Target, an arginase from Actinomycetes (possibly one domain of it): MLINAVPQFQGALTERAPELPEGCVALAELAGHVLGVPVHHIRQTRETSPAVDGIANRAVLTGANRAAQLAALEAPGGPVLTIGGDCGVELIPIGVARYRFGPGLGVAWFDAHSDLNTAETSPSGAFHGMVLRSLLGEGDPEFAANPPVEPGRVVLAGTRAFDDAERAVVERGLVVETADVAAGLADADKVYVHLDLDVLDPAEFDGLNYPEPGGLTIERLVTMLRGLSDFEVVGAGITECVGTEVRVLAPVLEVLGELLTGKQ

Starting binder, a nanobody numbered sequentially along its chain: QVQLVESGGGLVQAEGSLRLSCLVSGDISGYRGMGWYRQAPGKQREFVARIFRSGTIYYADSVRGRFTISKDNSKKTLYLQMGSLQPEDTAVYYCRLYSTDVYWGQGTQVTVSS

Here is the predicted structure of the unmutated complex.
């Protein structure tokens, strides 16, 4: 396995979004140390661009940032842990996994937010709130995945903040809301694990870009992740870190490493 | 090469029982588990049951409580014990092996008459 550090911030419009590149580097350094594997720093621009068609920083997000991630994933030689940055970075590694592994790919979506908005339904225009909707093949055509992750292949884990438009997507059956993530994925051929750190309670980790009260403890998150050990985990992402004091996350990184290497 | 051969299908009356078997041969390096799927005429193939290498088991809601998946590692055989069969259970049943690659059997017909 290897680590791709992707210090994108342009998918977020939060007050702390400019801290995402530093959080990414700090978390990637810890992950490289804890897992004993190389860290590849993927070049991302520091510039912003105008909102176009309701998406902030559109040209940056569709241009050089995307091209750099795609190039890094051409021949990785093994499972990749992607470290963001904003969770909009997940569009590329999950899209590549879907293409490589076929329609049987399942996704565990550990996130306080469902990220199921479009440019039309988003309250902010921030792409990190649209990334899962795009992976399902809906929304803006420059972001909509082709092939999409199949309906019913995404299982939401720890999600607790929904807009009305996002709730409507869940009611259509495009994603699965269940207390048992592994049961929701039982039909999956292979699994990708997405982790937005805002799934954690702010009392557990304070380096959160979009904190939501009532989140998971680190111990509970590790237990839920370990519940996926029976699956073949082909990739993972960990995103939305704005803190540089990241040592408390070492147990989370350890279990992600265990999943990606197929430890027995 | 890995081969999966299903057997035990046939015609049975409603409320009856059948036991399906799937014999595995070949090199199963990277084994992660096995499962059963079924496909009724004009429908998509659907999940029935899965048993992981760990022994953890999941069932589709439509069969929970009526079907039992099991394995015999010494015989390299996967089983599906089907009870309380209904006409809606009529399908071709496929064995699946999960490993580095994914393998399918050729299927066995189960027909449940009313």
């Amino acid at each position: 396995m290897l680590i791709n550090a992707v210090p994108q911030f342009q998918g977020a419009l939060t007050e702390r979004a400019p801290e995402l590149p530093e959080g990414c580097v700090a978390l990637a350094e810890l992950a490289g140390h804890v897992l004993g594997v190389p860290v590849h720093h993927i070049r991302q621009t520091r510039e912003t661009s105008p909102a176009v068609d309701g998406i902030a920083n559109r040209a940056v997000l569709t241009g050089a940032n995307r091209a750099a991630q795609l190039a890094a994933l051409e021949a990785p030689g093994g499972p990749v842990l992607t470290i963001g940055g904003d969770c909009g970075v997940e569009l590329i590694p999950i899209g590549v996994a879907r293409y490589r592994f076929g329609p049987g790919l399942g996704v565990a979506w550990f996130d306080a937010h469902s990220d199921l908005n479009t440019a039309e339904t988003s309250p902010s225009g921030a792409f990190h709130g649209m990334v899962l909707r795009s992976l399902l093949g809906e929304g803006d055509p420059e972001f909509a995945a082709n092939p999409p992750v199949e309906p019913g292949r995404v299982v939401l884990a720890g999600t607790r903040a929904f807009d009305d438009a996002e709730r409507a997507v869940v009611e259509r059956g495009l994603v699965v809301e269940t207390a048992d993530v592994a049961a929701g994925l039982a039909d999956a051929d292979k699994v990708y694990v997405h982790l937005d750190l805002d799934v954690l309670d702010p009392a557990e980790f304070d380096g959160l870009n979009y904190p939501e009260p009532g989140g998971l403890t680190i111990e509970r998150l590790v237990t839920m992740l370990r519940g996926l050990s029976d699956f073949e985990v082909v990739g993972a992402g960990i995103t939305e870190c704005v803190g540089t004091e990241v040592r408390v996350l070492a147990p989370v990184l350890e279990v992600l490493g265990e999943l990606l290497t197929g430890k027995q | 090469q890995v081969q999966l051969v299903e057997s035990g299908g046939g015609l049975v009356q409603a409320e009856g029982s059948l036991r399906l078997s799937c014999l595995v041969s070949g090199d199963i390096s990277g084994y992660r588990g096995m499962g059963w799927y079924r496909q009724a005429p004009g429908k998509q193939r659907e999940f029935v049951a899965r048993i992981f290498r760990s022994g953890t088991i999941y069932y589709a809601d439509s069969v929970r409580g009526r079907f039992t998946i099991s394995k015999d590692n010494s015989k390299k055989t996967l089983y599906l014990q089907m009870g309380s069969l209904q006409p809606e259970d009529t399908a071709v049943y496929y064995c699946r092996l999960y490993s580095t690659d994914v393998y399918w059997g050729q299927g066995t017909q189960v027909t449940v008459s009313s």

The site on the target runs from helical Ala182, Ala183 and Leu185, through a loop of Ala186, Asp187, Ala188 and Asp189, to Lys190 on a strand. Another loop adds Asp230, Phe231 and Glu232. All structures and outcomes here are a model's predictions, plausible but untested by experiment.

Problem 1. The binder's CDR2 residue Arg50 hydrogen-bonds to the target backbone at Ala186 and Ala188, while Phe52 rests against Asp230 and Phe231. In CDR3, Thr100 makes a backbone hydrogen bond with the target's Lys190. What do R50L, F52N and T100D do together?

Solution. Predicted binding is far weaker, and the model cannot place the binder reliably. Leucine cannot donate arginine's side-chain hydrogen bonds, a plausible cause, but any of the mutations could contribute.

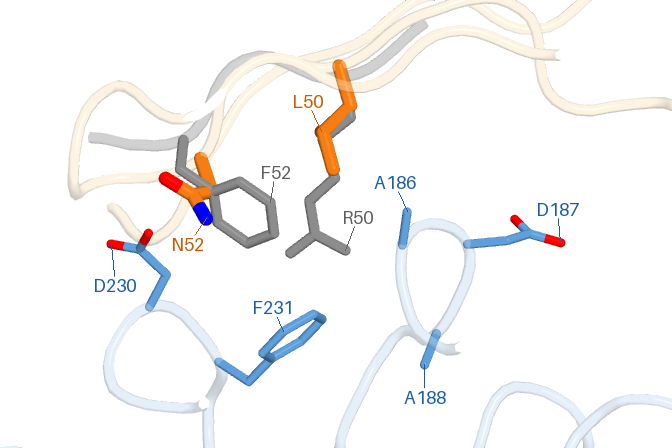
R50L and F52N overlaid on the earlier pose near target Ala186, Ala188, Asp230 and Phe231, with old side chains gray, new ones orange and target residues blue. These views use one predicted model apiece and draw its polar contacts as dashes; some don't hold up in repeat predictions, and the text doesn't count them.

Problem 2. In the binder's CDR1, Arg32 hydrogen-bonds to the backbone of target Phe231 and lies against Glu232. Met34 (CDR1) and Val102 (CDR3) have no lasting target contact. How does a design with R32Y, M34L and V102L fare?

Solution. It underperforms badly in silico, with no dependable pose. Suspicion falls on R32Y, which removes a positive charge beside Glu232, though this trial does not isolate it.

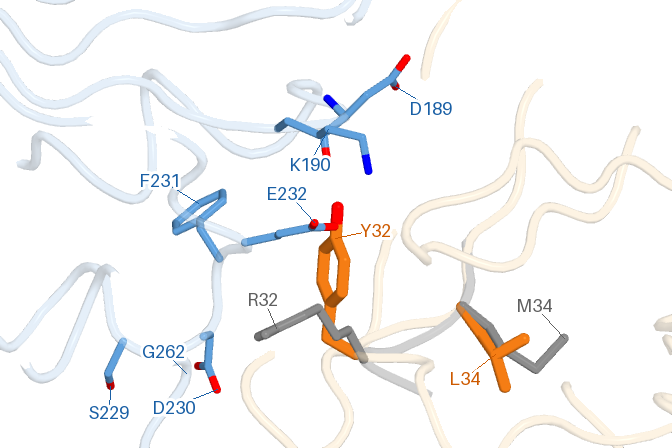
R32Y and M34L overlaid on the earlier pose, with target Asp189, Phe231 and Glu232.

Problem 3. The binder's Tyr58 (CDR2) lies against target Ala182, Ala183 and Ala186, whereas Ile28 and Gly33 (CDR1) make no steady contact. What follows from I28T, G33S and Y58F?

Solution. Predicted affinity rises, and all three mutations are carried forward into the best design so far. Phe58 covers the same alanines, while Thr28 and Ser33 stay off the target. A ring without a hydroxyl may suit this nonpolar patch, but the CDR1 mutations could also help indirectly.

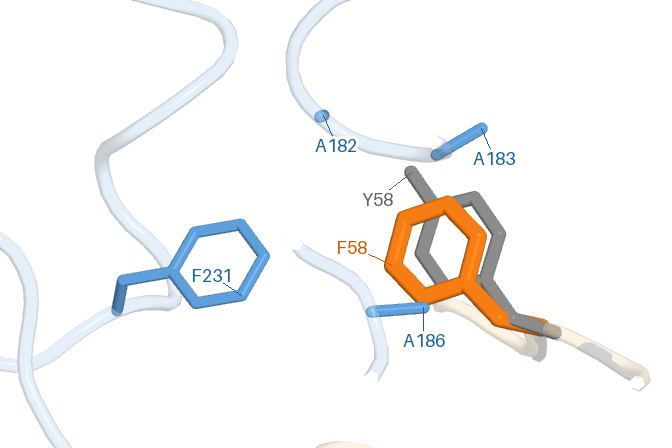
Y58F beside target Ala182, Ala183, Ala186 and Phe231.

Problem 4. The binder's Arg50 bonds to the target backbone at Ala186 and Ala188. What is the effect of R50M alone?

Solution. The mutation is predicted to be very damaging, leaving no credible binding pose. Methionine is long and flexible but has no hydrogen-bond donor in its side chain, suggesting that arginine's tip is what matters.

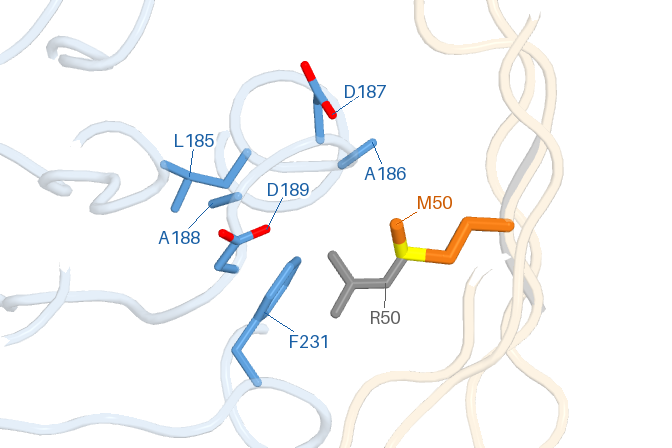
R50M overlaid on the earlier pose, beside target Leu185 through Asp189.

Problem 5. The binder's Arg96, in CDR3, forms a salt bridge with target Asp189. What happens with R96S?

Solution. Predicted affinity falls sharply, and the complex cannot be modelled with confidence. Serine is short and uncharged, so the aspartate presumably loses its partner.

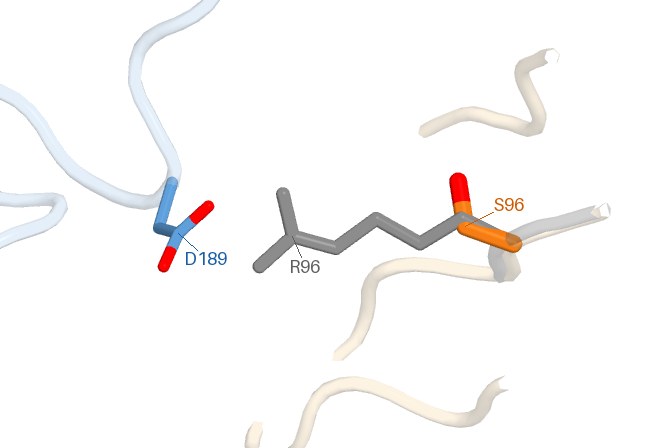
R96S overlaid on the earlier pose, with target Asp189.

Problem 6. Besides Arg50's bonds to the target backbone, the binder's Thr56 (CDR2) hydrogen-bonds to Asp230 and its Tyr98 (CDR3) touches Asp189. How do R50F, T56R and Y98E perform?

Solution. The variant greatly underperforms the best design so far in silico, and its placement is uncertain. Losing Arg50 may be enough, although a glutamate near Asp189 could add charge repulsion.

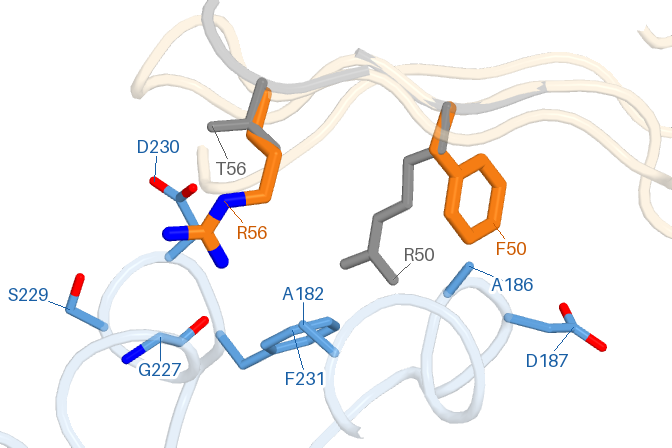
R50F and T56R overlaid on the earlier pose, near target Ala186, Asp187 and Asp230.

Problem 7. Neither Gly30 nor Met34, in the binder's CDR1, touches the target consistently. What comes of G30N and M34L?

Solution. The pair is predicted to be tolerated, with essentially no change, and is not kept. Neither new residue gains a steady contact. This makes M34L an unlikely cause of the loss in trial 2.

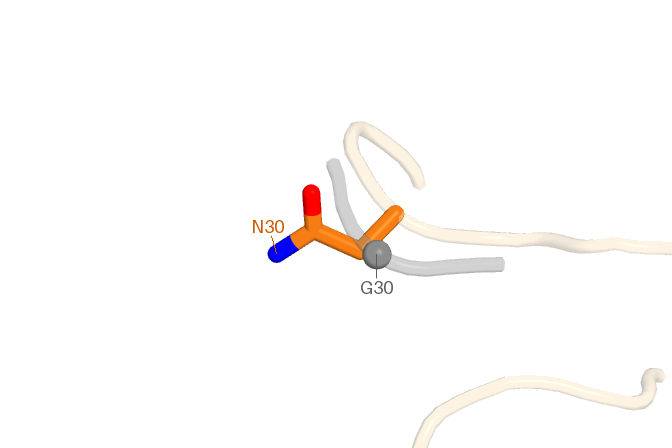
G30N, with no target residue near enough to be drawn.

Problem 8. The binder's Arg50 bonds to the backbone of Ala186 and Ala188, Thr56 bonds to Asp230, and Ser99 (CDR3) only grazes Lys190 and Glu232. What results from R50K, T56I and S99F?

Solution. Predicted binding is much weaker, without a trustworthy pose. Lysine keeps the charge but may not bridge backbone groups as arginine's forked tip can. Isoleucine also lacks threonine's hydroxyl and phenylalanine adds bulk, so the cause stays unresolved.

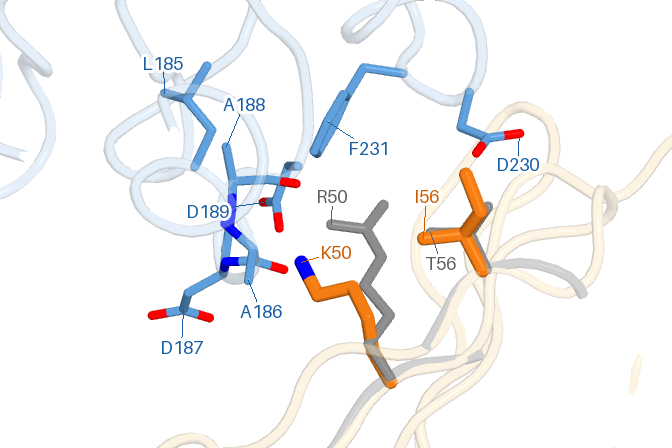
R50K and T56I overlaid on the earlier pose, near target Ala186, Ala188 and Asp230.

Problem 9. In the best design so far, Arg32 lies against target Phe231 and Glu232, Phe52 against Asp230 and Phe231, and Ser54 (CDR2) hydrogen-bonds to Asp230. What do R32L, F52M and S54R bring?

Solution. Predicted affinity falls. Met52 keeps the same neighbors and Arg54 gains a salt bridge to Asp230, but Leu32 touches only Glu232. The new bridge apparently cannot offset what is lost, perhaps Arg32's reach and charge or Phe52's ring.

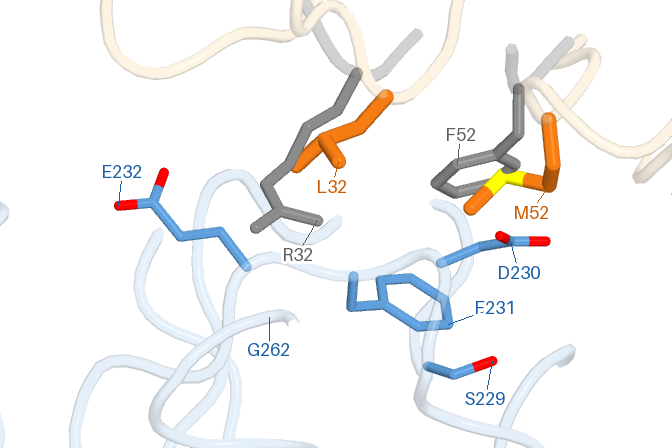
R32L and F52M beside target Asp230, Phe231 and Glu232.

Problem 10. The binder's Phe52 sits against target Asp230 and Phe231, and Arg96 pairs with Asp189. How does combining F52R and R96Y turn out?

Solution. The combination is predicted to be severely damaging, and no reliable pose emerges. Tyrosine cannot form the salt bridge, which fits the R96S result, while F52R's share is unknown.

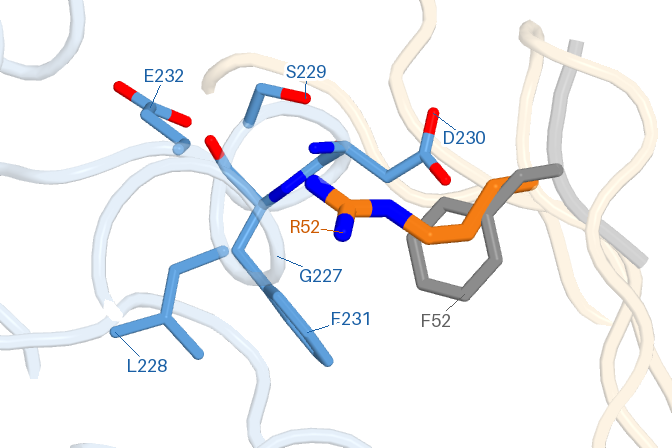
F52R overlaid on the earlier pose, near target Asp230 and Phe231.

Problem 11. What does R50L do by itself, at the binder position that bonds to the backbone of target Ala186 and Ala188?

Solution. Predicted binding is again far weaker, with no well-defined complex. As with methionine, missing hydrogen bonds are the likely reason, and this mutation alone could account for trial 1.

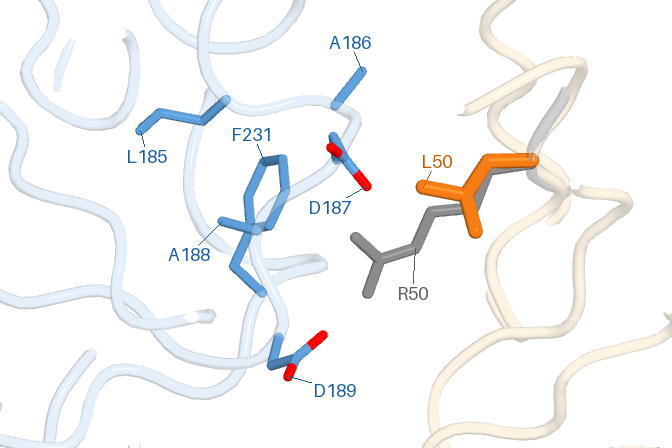
R50L overlaid on the earlier pose, beside target Leu185 through Asp189.

Problem 12. The binder's Arg32 contacts target Phe231 and Glu232. How does R32F compare?

Solution. It underperforms by a wide margin in silico. The binder shifts, and Phe32 meets Glu232 but not Phe231. Together with the tyrosine and leucine variants, this suggests that the acidic surroundings favor a long, positive side chain.

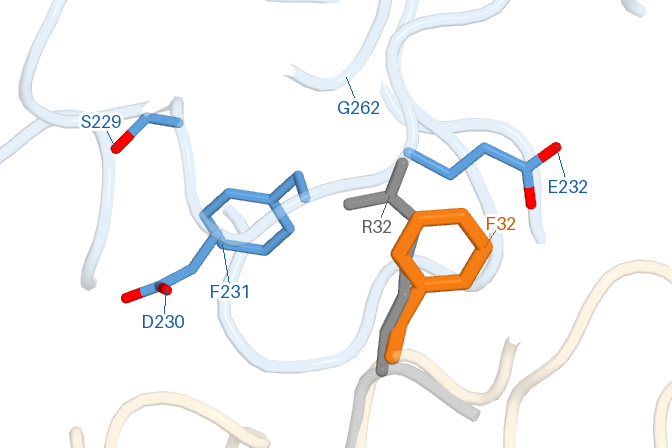
R32F beside target Asp230, Phe231 and Glu232.

Problem 13. The binder's Met34 has no steady target contact, and its Tyr98 leans on Asp189. What is the effect of M34L with Y98F?

Solution. The pair is predicted to be advantageous, and both mutations join the best design so far. Leu34 stays off the target and Phe98 still touches Asp189, so the contacts do not explain the gain. Trial 7 hints that Y98F matters more, but it is not tested alone.

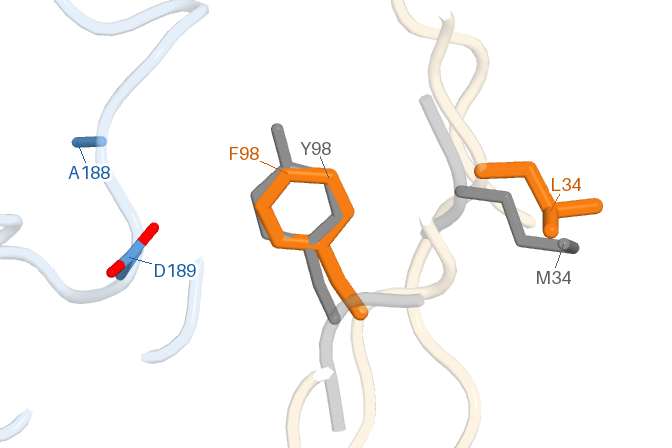
Y98F and M34L, with target Ala188 and Asp189.

Problem 14. The binder's Arg96 is salt-bridged to target Asp189. What does R96K do?

Solution. Predicted binding is stronger, and the mutation is kept. Lys96 preserves the bridge, and the binder's Val102 now touches Asp189 too. Unlike serine or tyrosine, lysine retains the charge, and its smaller tip may let CDR3 settle closer.

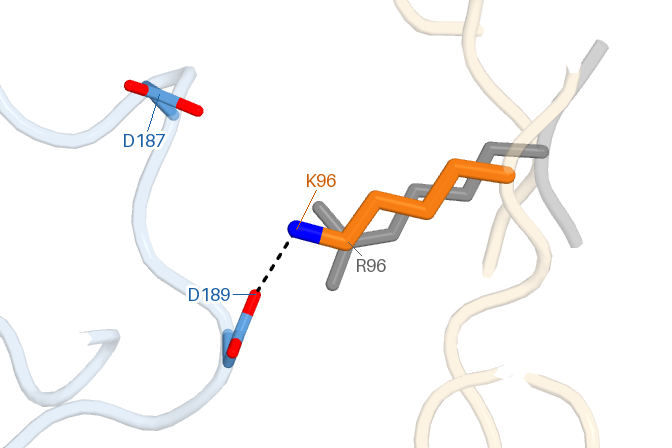
R96K beside target Asp187 and Asp189.

The best design overall carries I28T, G33S, M34L, Y58F, R96K and Y98F. It far outperforms the starting nanobody in silico, with a confidently modelled interface.

Final sequence: QVQLVESGGGLVQAEGSLRLSCLVSGDTSGYRSLGWYRQAPGKQREFVARIFRSGTIFYADSVRGRFTISKDNSKKTLYLQMGSLQPEDTAVYYCKLFSTDVYWGQGTQVTVSS

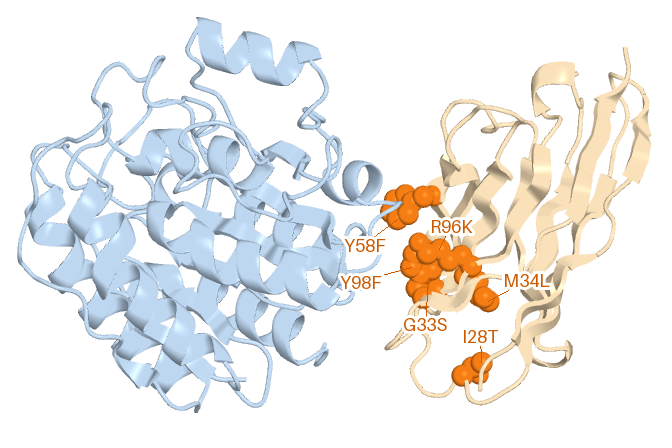
The whole final complex, with the target pale blue, the binder pale orange and side chains that differ from the start as orange spheres.

Against this target, the predictions favor three positive binder residues: Arg50 bonding to the backbone of Ala186 and Ala188, Arg32 lying along Phe231 and Glu232, and lysine rather than arginine at position 96, paired with Asp189. They also favor designs with Phe58 on the alanine patch and Phe98 against Asp189, though each arrives with other mutations.

Around these, the best design keeps Phe52 against the target's Asp230 and Phe231, the small hydroxyl residues Ser54 and Thr56 bonded to Asp230, and Thr100's backbone bond to Lys190. Framework Tyr37 bonds to Asp187 and Phe47 touches Ala186 and Asp187, although neither is varied. Above all, the predictions argue against uncharged replacements at binder positions 32, 50 and 96.